# A minibinder against the chemotaxis protein CheW

The target was CheW from Desulfuromonas acetexigens, possibly a single domain of it.

Target sequence: MSARDLSNRLVFFRNRDGAFALPLADVLAVIPLPKVRFLPLLPPHVAGMVVHDGEALPLLRLAAKDSPATVSAFALICAVSWGRVALSADAVPRVPAPERFATPGLSDAGKNEGRQVLYDQVPYLLLDIERIVAELSRWDFRQPSPPGNQEV

Starting binder sequence: MSLEEYEEKIEEISKHSDLSIRLIIAAFLKLVKEIKKSKDPDELKKYLDQLRDMIEAMKDIMKESGPSGPMISLFSLAIEIYEEIKRRLRRRR

Modelled complex:
């Protein structure tokens, strides 16, 4: 398998929020779902916190409504420009060969509804994790600015 | 210390914190804003319970991840705010 094949690969998974896909390049690890810590009043896209490798990570909620969770079996640890986040998966995520799925159309017709990818004739929502986290950053940081205002 | 002074300290921690801590800070600041607006002792008791839950969650996280500077600072401030709200509830009786 060539390095270019890996860069074009998508990771497919499902959870209580729906069916999703994201670039393999954004996924750092797939691990058993760690203990989830619930904190009250977290932003809408944050279901709780998990600890991985000595670091607390937000577990993202991908649907509008919170519901008591059936415990997912796995977590995807993902990289974004602001750090790392976790996504839950009910089963081991799939990383099929590129010919086994249809890439999102380029018509732009579904811009507001998100882009979909067909895999085994099932539509998966193609996630833009960086965009989701950017929205959290604005919600979370009443004063923190977009890139360029964070001091180290 | 006033609630406004606590908010300023919490916001300062945010400037040097990773995403996870910033998200916890957002929840804290939202809670502090609700506490500032409330004049109802029953609402304040509910907010105090939520604050206790946050403190316990942070303690549990630190037990597994190990304490970090920003998380320790936030935990300490959360405890201070908790005690301040308890004092205000006592004074209202």
């Amino acid at each position: 398998m060539s390095a270019r094949d890996l860069s074009n690969r998508l990771v497919f998974f499902r959870n209580r929020d729906g069916a999703f896909a994201l670039p393999l390049a954004d996924v750092l690890a797939v691990i058993p779902l760690p203990k989830v810590r619930f904190l009250p009043l977290l932003p809408p896209h944050v279901a709780g916190m998990v600890v991985h490798d000595g670091e607390a990570l937000p577990l993202l909620r991908l649907a509008a409504k919170d519901s008591p969770a059936t415990v997912s079996a796995f977590a995807l640890i993902c990289a974004v420009s602001w750090g790392r986040v976790a996504l839950s998966a009910d089963a081991v995520p799939r990383v099929p060969a590129p010919e086994r799925f249809a890439t999102p159309g380029l018509s732009d017709a579904g811009k507001n509804e998100g882009r979909q990818v067909l895999y085994d004739q099932v539509p998966y929502l193609l996630l833009d994790i960086e965009r989701i986290v950017a929205e959290l950053s604005r919600w979370d940081f009443r004063q923190p600015s977009p890139p360029g205002n964070q001091e180290v | 210390m006033s609630l406004e002074e606590y908010e300023e300290k919490i916001e300062e921690i945010s400037k040097h914190s990773d995403l996870s801590i910033r998200l916890i800070i957002a929840a804290f600041l939202k809670l502090v804003k609700e506490i500032k607006k409330s004049k109802d002792p029953d609402e304040l008791k509910k907010y105090l319970d939520q604050l206790r839950d946050m403190i316990e969650a942070m303690k549990d996280i630190m037990k597994e991840s190990g304490p970090s500077g920003p998380m320790i600072s936030l935990f300490s401030l959360a405890i201070e705010i908790y005690e301040e709200i308890k004092r205000r509830l006592r004074r209202r009786r």

Every structure and binding outcome here was computed, and none was measured in an experiment.

## Along the binder's second helix

We began with p.Leu23Asn, in the binder's second helix, where leucine lay against target Pro43, Val46, Met49 and Pro58. The replacement was predicted to impair binding severely. Asparagine only grazed those residues, and binder Ile61 lost touch with target Met49. A short polar amide was probably a poor substitute for leucine on such a hydrophobic patch.

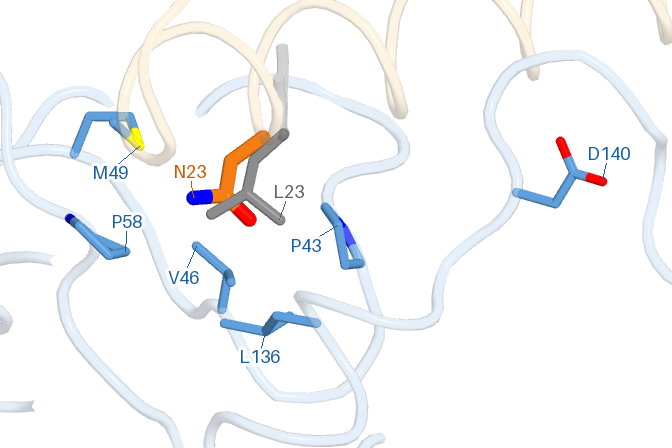
Binder p.Leu23Asn is shown with the old side chain in gray, the new one in orange, and target residues including Pro43, Val46, Met49 and Pro58 in blue. Only one of the repeated predictions is pictured each time, with dashes for its possible hydrogen bonds; only those that persist from model to model count as bonds in the text.

Farther along that helix came p.Glu34Lys, at a glutamate with no lasting contact to the target. This variant was predicted to bind more tightly, and it became the template, the design on which further replacements were made and against which they were judged. The lysine rested against target Leu41. Its long hydrocarbon stem may have covered part of that leucine while leaving the charged tip in water.

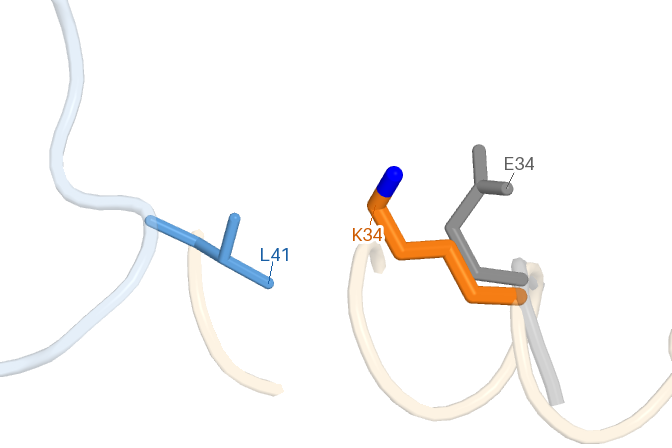
Binder p.Glu34Lys is shown with target Leu41.

Next was p.Ser20Lys. The binder's serine sat against target Ala56 and formed a hydrogen bond with its backbone. Weaker binding was predicted. Lysine kept the Ala56 contact and traded the hydrogen bond for a salt bridge to target Glu55. Exposed salt bridges often contribute little, and this one perhaps did not repay the cost of placing a long, charged side chain beside nonpolar residues.

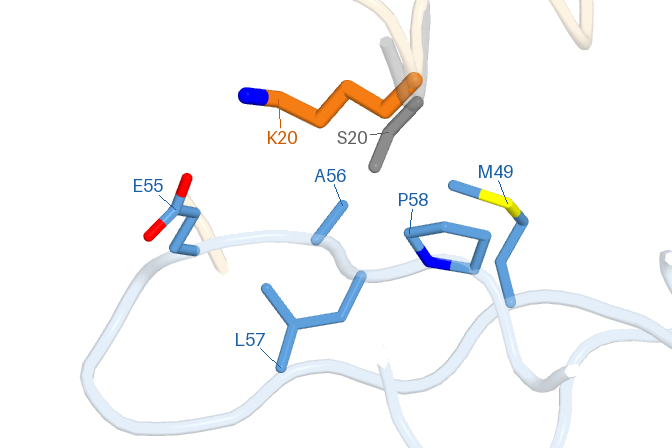
Binder p.Ser20Lys is shown with target Met49, Glu55, Ala56 and Pro58.

With p.Leu23Tyr we returned to the binder leucine that touched target Pro43, Val46, Met49 and Pro58. The replacement was predicted to be deleterious. Tyrosine retained all of these except Met49, which also lost its contact with binder Ile61. The ring seemed to serve the patch better than asparagine had, but to fit its shape less well than leucine.

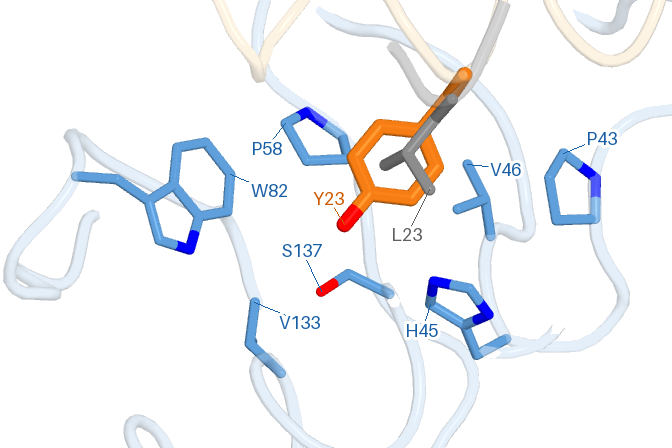
Binder p.Leu23Tyr is shown with target residues including Pro43, Val46, Pro58 and Trp82.

A helical turn away, p.Ala26Leu enlarged a binder alanine that touched target Phe141 in the template. The predicted effect was neutral, so alanine stayed. Leucine met the same phenylalanine, while binder Arg22 lost contact with it and binder Ser20 picked up target Met49. The extra bulk may simply have exchanged some contacts for others.

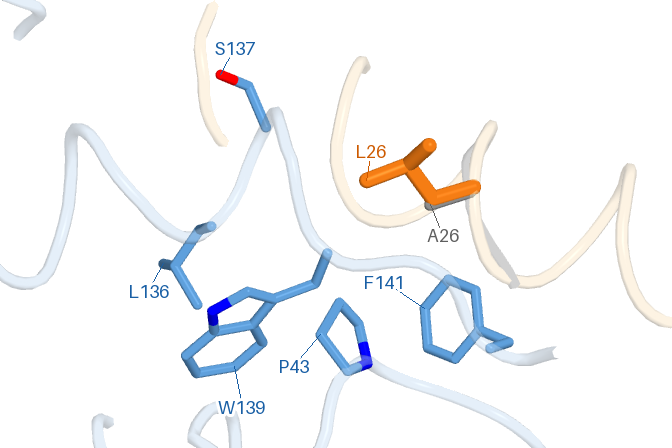
Binder p.Ala26Leu is shown with target Pro43, Leu136, Trp139 and Phe141.

## The third helix and the helices beside it

In the binder's third helix, p.Ser65Arg replaced a serine nestled against target Val51 and Gly54. This variant was predicted to bind much more weakly. Arginine formed a hydrogen bond to the Gly54 backbone but left Val51, and binder Ile61 came away from target Arg37 and Met49. The large side chain probably kept this part of the helix from settling onto the target.

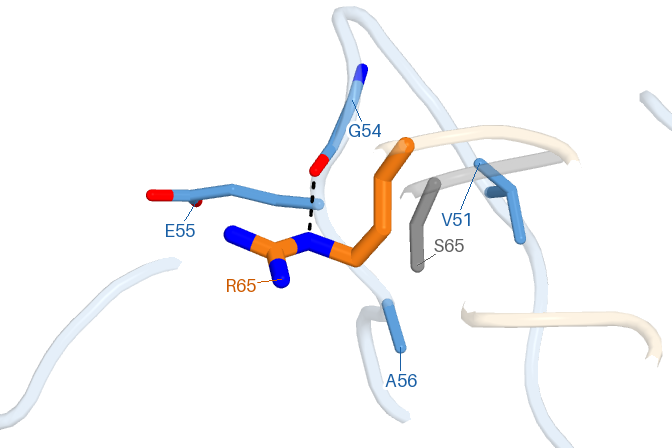
Binder p.Ser65Arg is shown with target Val51, Gly54, Glu55 and Ala56.

Earlier in that helix, p.Met54Glu changed a binder methionine that leaned on target Pro40. It was predicted to impair binding. Glutamate still reached the proline, although binder Arg22 and Ala26 both lost target Phe141. A proline ring offers nothing to balance a carboxylate, which may explain why methionine suited it better.

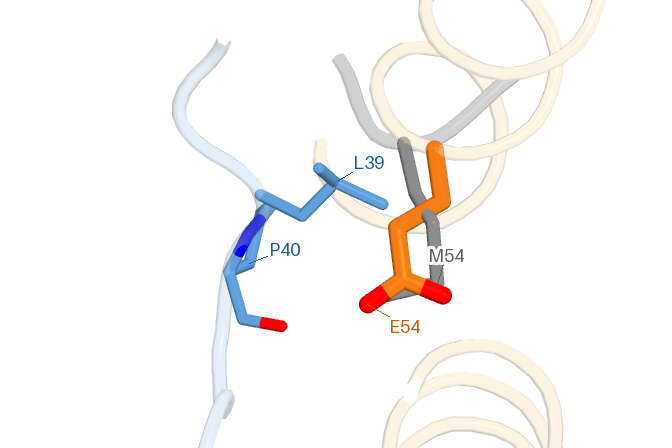
Binder p.Met54Glu is shown with target Leu39 and Pro40.

The replacement p.Ser14Ala took us to the binder's first helix, where serine just brushed target Phe141. Binding was predicted to be essentially unchanged, and the template was retained. Alanine made no persistent contact with the target, suggesting that the serine had contributed little.

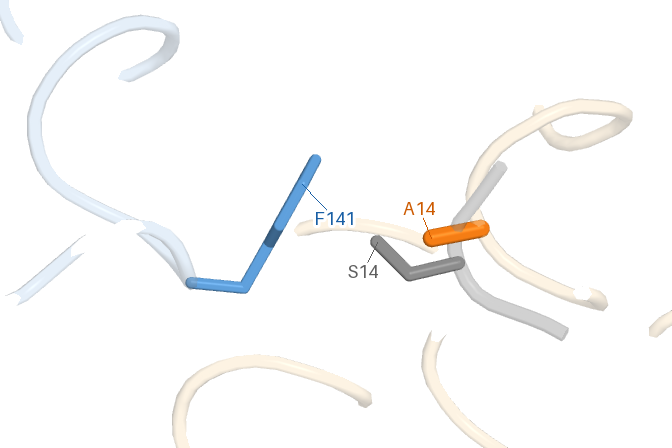
Binder p.Ser14Ala is shown with target Phe141.

Back in the second helix, p.Ser20Leu removed the binder serine that was hydrogen-bonded to the backbone of target Ala56. The prediction was for far weaker binding. Leucine itself touched target Leu39, Met49, Ala56 and Pro58, but the binder shifted on the target. Binder Leu23 lost target Pro43 and Val46, and binder Arg22 lost target Phe141, although binder Lys30 gained a hydrogen bond to the backbone of target Trp139. The branched side chain may have acted as a wedge, making its own contacts at its neighbors' expense.

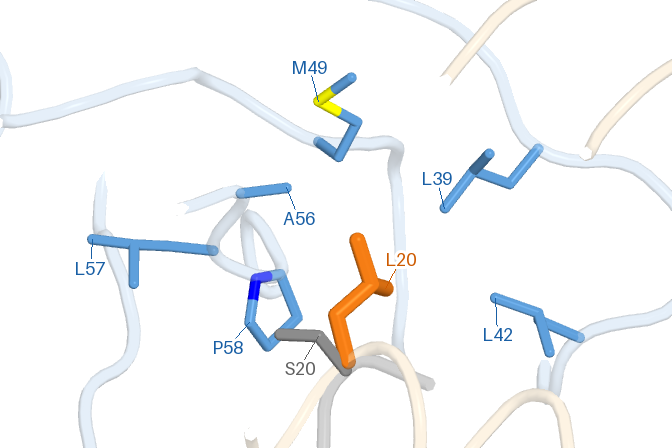
Binder p.Ser20Leu is shown with target Leu39, Met49, Ala56 and Pro58.

Then came p.Ile61Tyr, at a third-helix isoleucine in contact with target Arg37 and Met49. The replacement was predicted to be strongly deleterious. No reliable arrangement of the complex emerged, so there were no new contacts to interpret. One possibility is that a long, rigid ring could not fit the space that isoleucine had occupied.

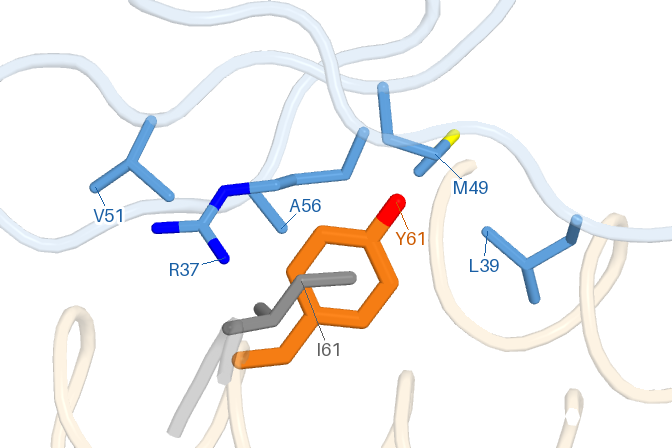
Binder p.Ile61Tyr is shown with target Arg37, Leu39, Met49 and Val51.

In the binder's first helix, p.Glu11Leu replaced a glutamate that did not consistently reach the target. It was predicted to be neutral and was not carried forward. Leucine did make contact with target Phe141, but an added hydrophobic contact at this edge of the interface apparently counted for little.

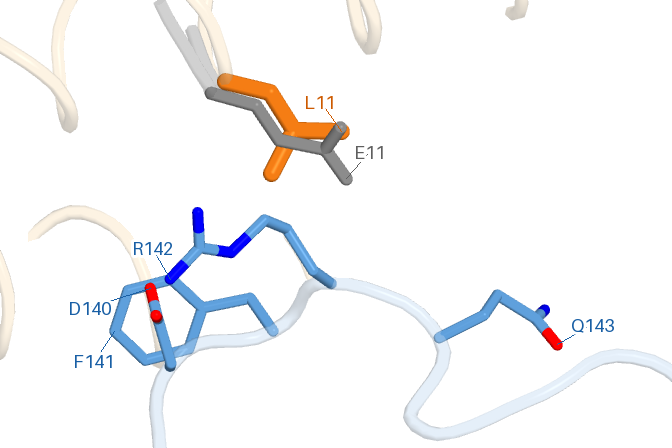
Binder p.Glu11Leu is shown with target Asp140, Phe141, Arg142 and Gln143.

## Facing the target's loops and strands

The replacement p.Leu31His changed a second-helix leucine that lay against target Leu41. The variant was predicted to bind more weakly. Histidine preserved that contact, but elsewhere binder Arg22, Leu23 and Asp53 lost target Phe141, Val46 and Pro40, respectively. The more polar ring was probably a poorer partner for Leu41 and may have disturbed how the binder sat.

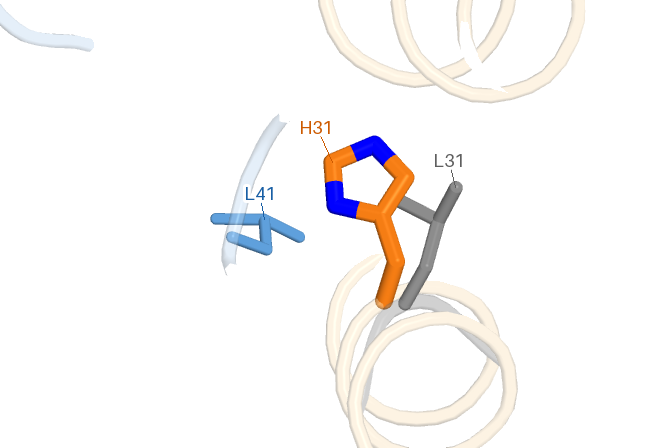
Binder p.Leu31His is shown with target Leu41, with the old binder superimposed on the new pose.

With p.Ser20Tyr, an aromatic ring took the place of the binder serine that bonded to the backbone of target Ala56. Little change in binding was predicted, and serine remained in the template. Tyrosine lay against target Met49 and Ala56 without that hydrogen bond. Binder Asp18 was no longer close to the like charge of target Glu55, while binder Ser65 lost target Gly54, so gains and losses may have cancelled. Size alone could not account for this position, since tyrosine was tolerated where the smaller leucine was not.

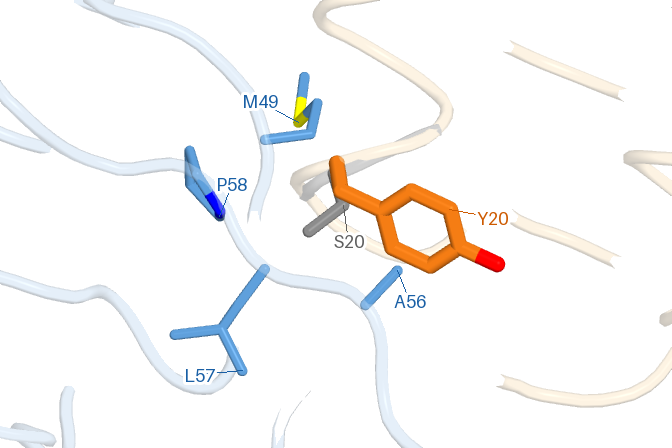
Binder p.Ser20Tyr is shown with target Met49, Ala56, Leu57 and Pro58.

In the third helix, p.Glu64Asp shortened a binder glutamate that formed a salt bridge with target Arg37 and touched target Val51. This too was predicted to be neutral, leaving the template as it was. Aspartate kept both the salt bridge and the Val51 contact. The flexible arginine could presumably meet an acid of either length.

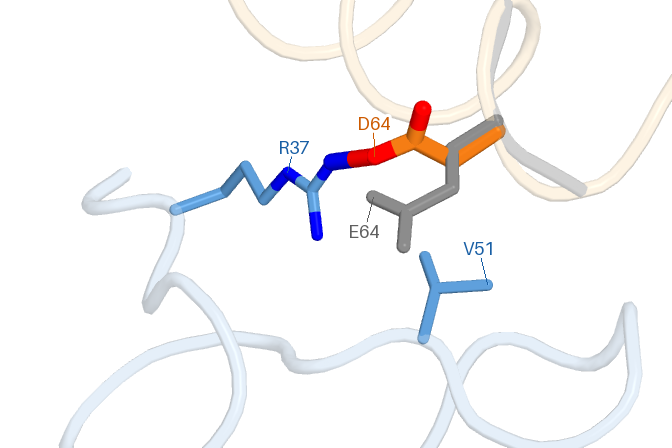
Binder p.Glu64Asp is shown with target Arg37 and Val51.

The replacement p.Ala27Asp fell on a second-helix alanine tucked against target Leu41 and Leu42. It was predicted to impair binding greatly. The complex could not be modelled with confidence, so the reason remained an inference: aspartate would have forced both added bulk and an unpaired charge against these leucines.

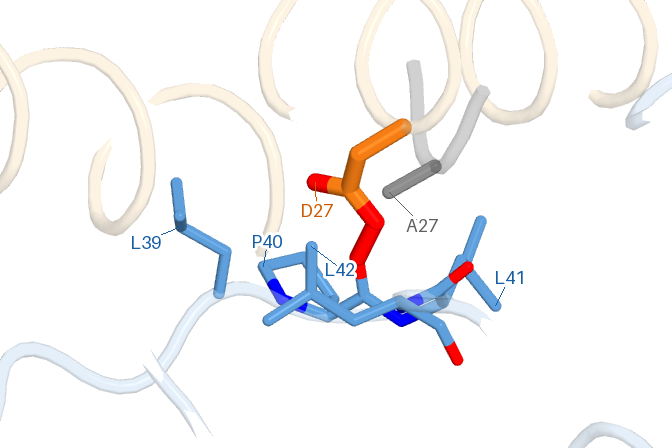
Binder p.Ala27Asp is shown with target Leu39, Pro40, Leu41 and Leu42.

With p.Ser20Gly, the binder lost the side chain that touched target Ala56 and hydrogen-bonded to its backbone. This was predicted to improve binding, and the variant, which also carried Lys34, became the template. Glycine only skimmed target Met49, Ala56 and Pro58. Binder Leu19 gained target Trp82, while binder Leu23, Ala26 and Ile61 lost target Pro43, Phe141 and Met49, respectively. These contacts did not explain the gain, since the Trp82 contact had also appeared in variants predicted to bind more weakly. Removing the side chain may have let the helix settle more comfortably, and the serine's hydrogen bond was evidently dispensable.

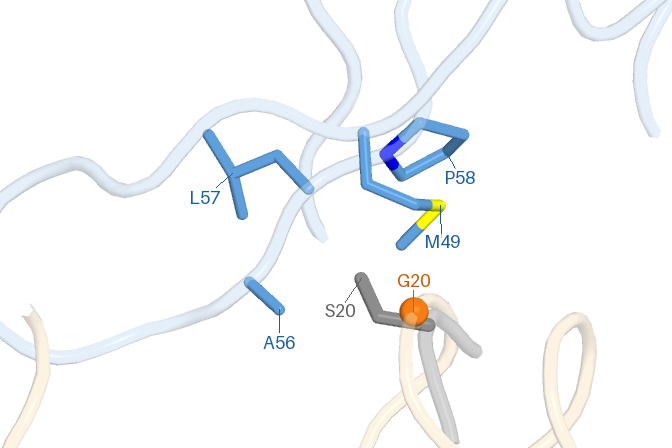
Binder p.Ser20Gly is shown with target Met49, Ala56, Leu57 and Pro58.

Next door, p.Leu19Val shortened a binder leucine that reached target Pro58, Trp82 and Val133 in the new template. The replacement was predicted to be deleterious. Valine kept Pro58 and Trp82 and touched target Gly83, but no longer reached Val133, although binder Leu23 regained target Pro43. Valine probably filled this hydrophobic site less fully, and it is also less favorable in a helix.

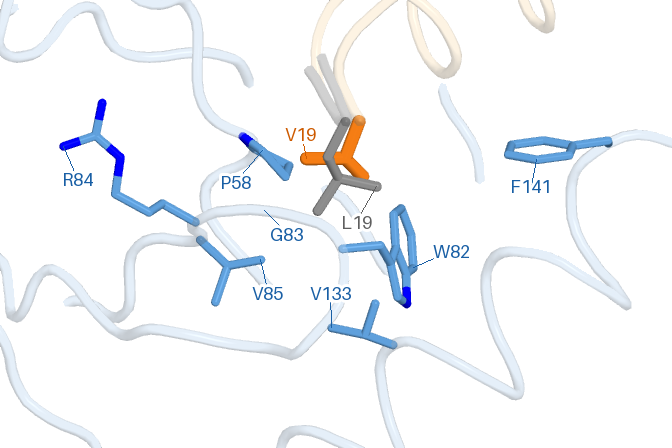
Binder p.Leu19Val is shown with target residues including Pro58, Trp82, Gly83 and Val133.

## The interface as a whole

The best design combined p.Glu34Lys and p.Ser20Gly. It was predicted to bind more tightly than the starting binder, with a confidently modelled interface.

Final binder sequence: MSLEEYEEKIEEISKHSDLGIRLIIAAFLKLVKKIKKSKDPDELKKYLDQLRDMIEAMKDIMKESGPSGPMISLFSLAIEIYEEIKRRLRRRR

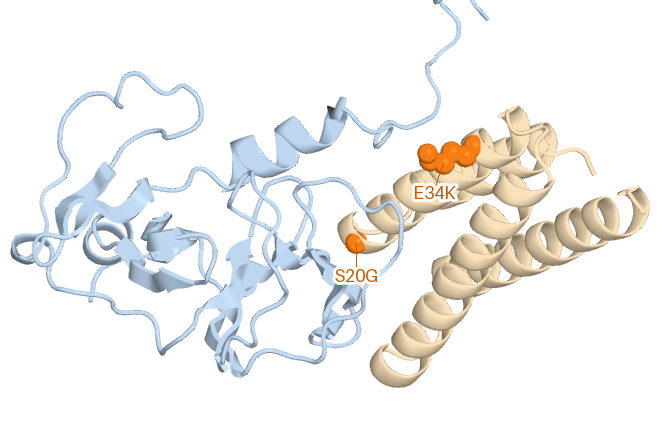
The final complex is shown with the target in pale blue, the binder in pale orange, and the residues that differ from the start as orange spheres.

For this target, the predictions favored a closely fitted, largely hydrophobic surface on the binder's second and third helices. Leucine was preferred at binder position 19, against target Pro58, Trp82 and Val133, and at position 23, against target Val46, Pro58 and Phe141. Between them, position 20 did best as glycine, with serine and tyrosine behind it, and lysine and especially leucine disfavored.

The target loop from Leu39 to Leu42 favored nonpolar partners: a small alanine at binder position 27, leucine at 31, methionine at 54 and the stem of a lysine at 34. Along the third helix, the predictions preferred isoleucine to tyrosine at 61 and a small serine to arginine at 65, and accepted either acid at 64 opposite target Arg37. Binder Ile24, against target Leu39 and Met49, and binder Asp60, paired with target Lys35 and Arg37, also formed part of the interface but were never varied.

The changes to avoid were polar or charged groups on the hydrophobic patches, as at binder positions 23, 27, 31 and 54, and added bulk at 61 and 65. Extra hydrophobic surface near target Phe141 brought no predicted benefit, and a new salt bridge or hydrogen bond did not rescue a side chain that otherwise seemed to fit poorly.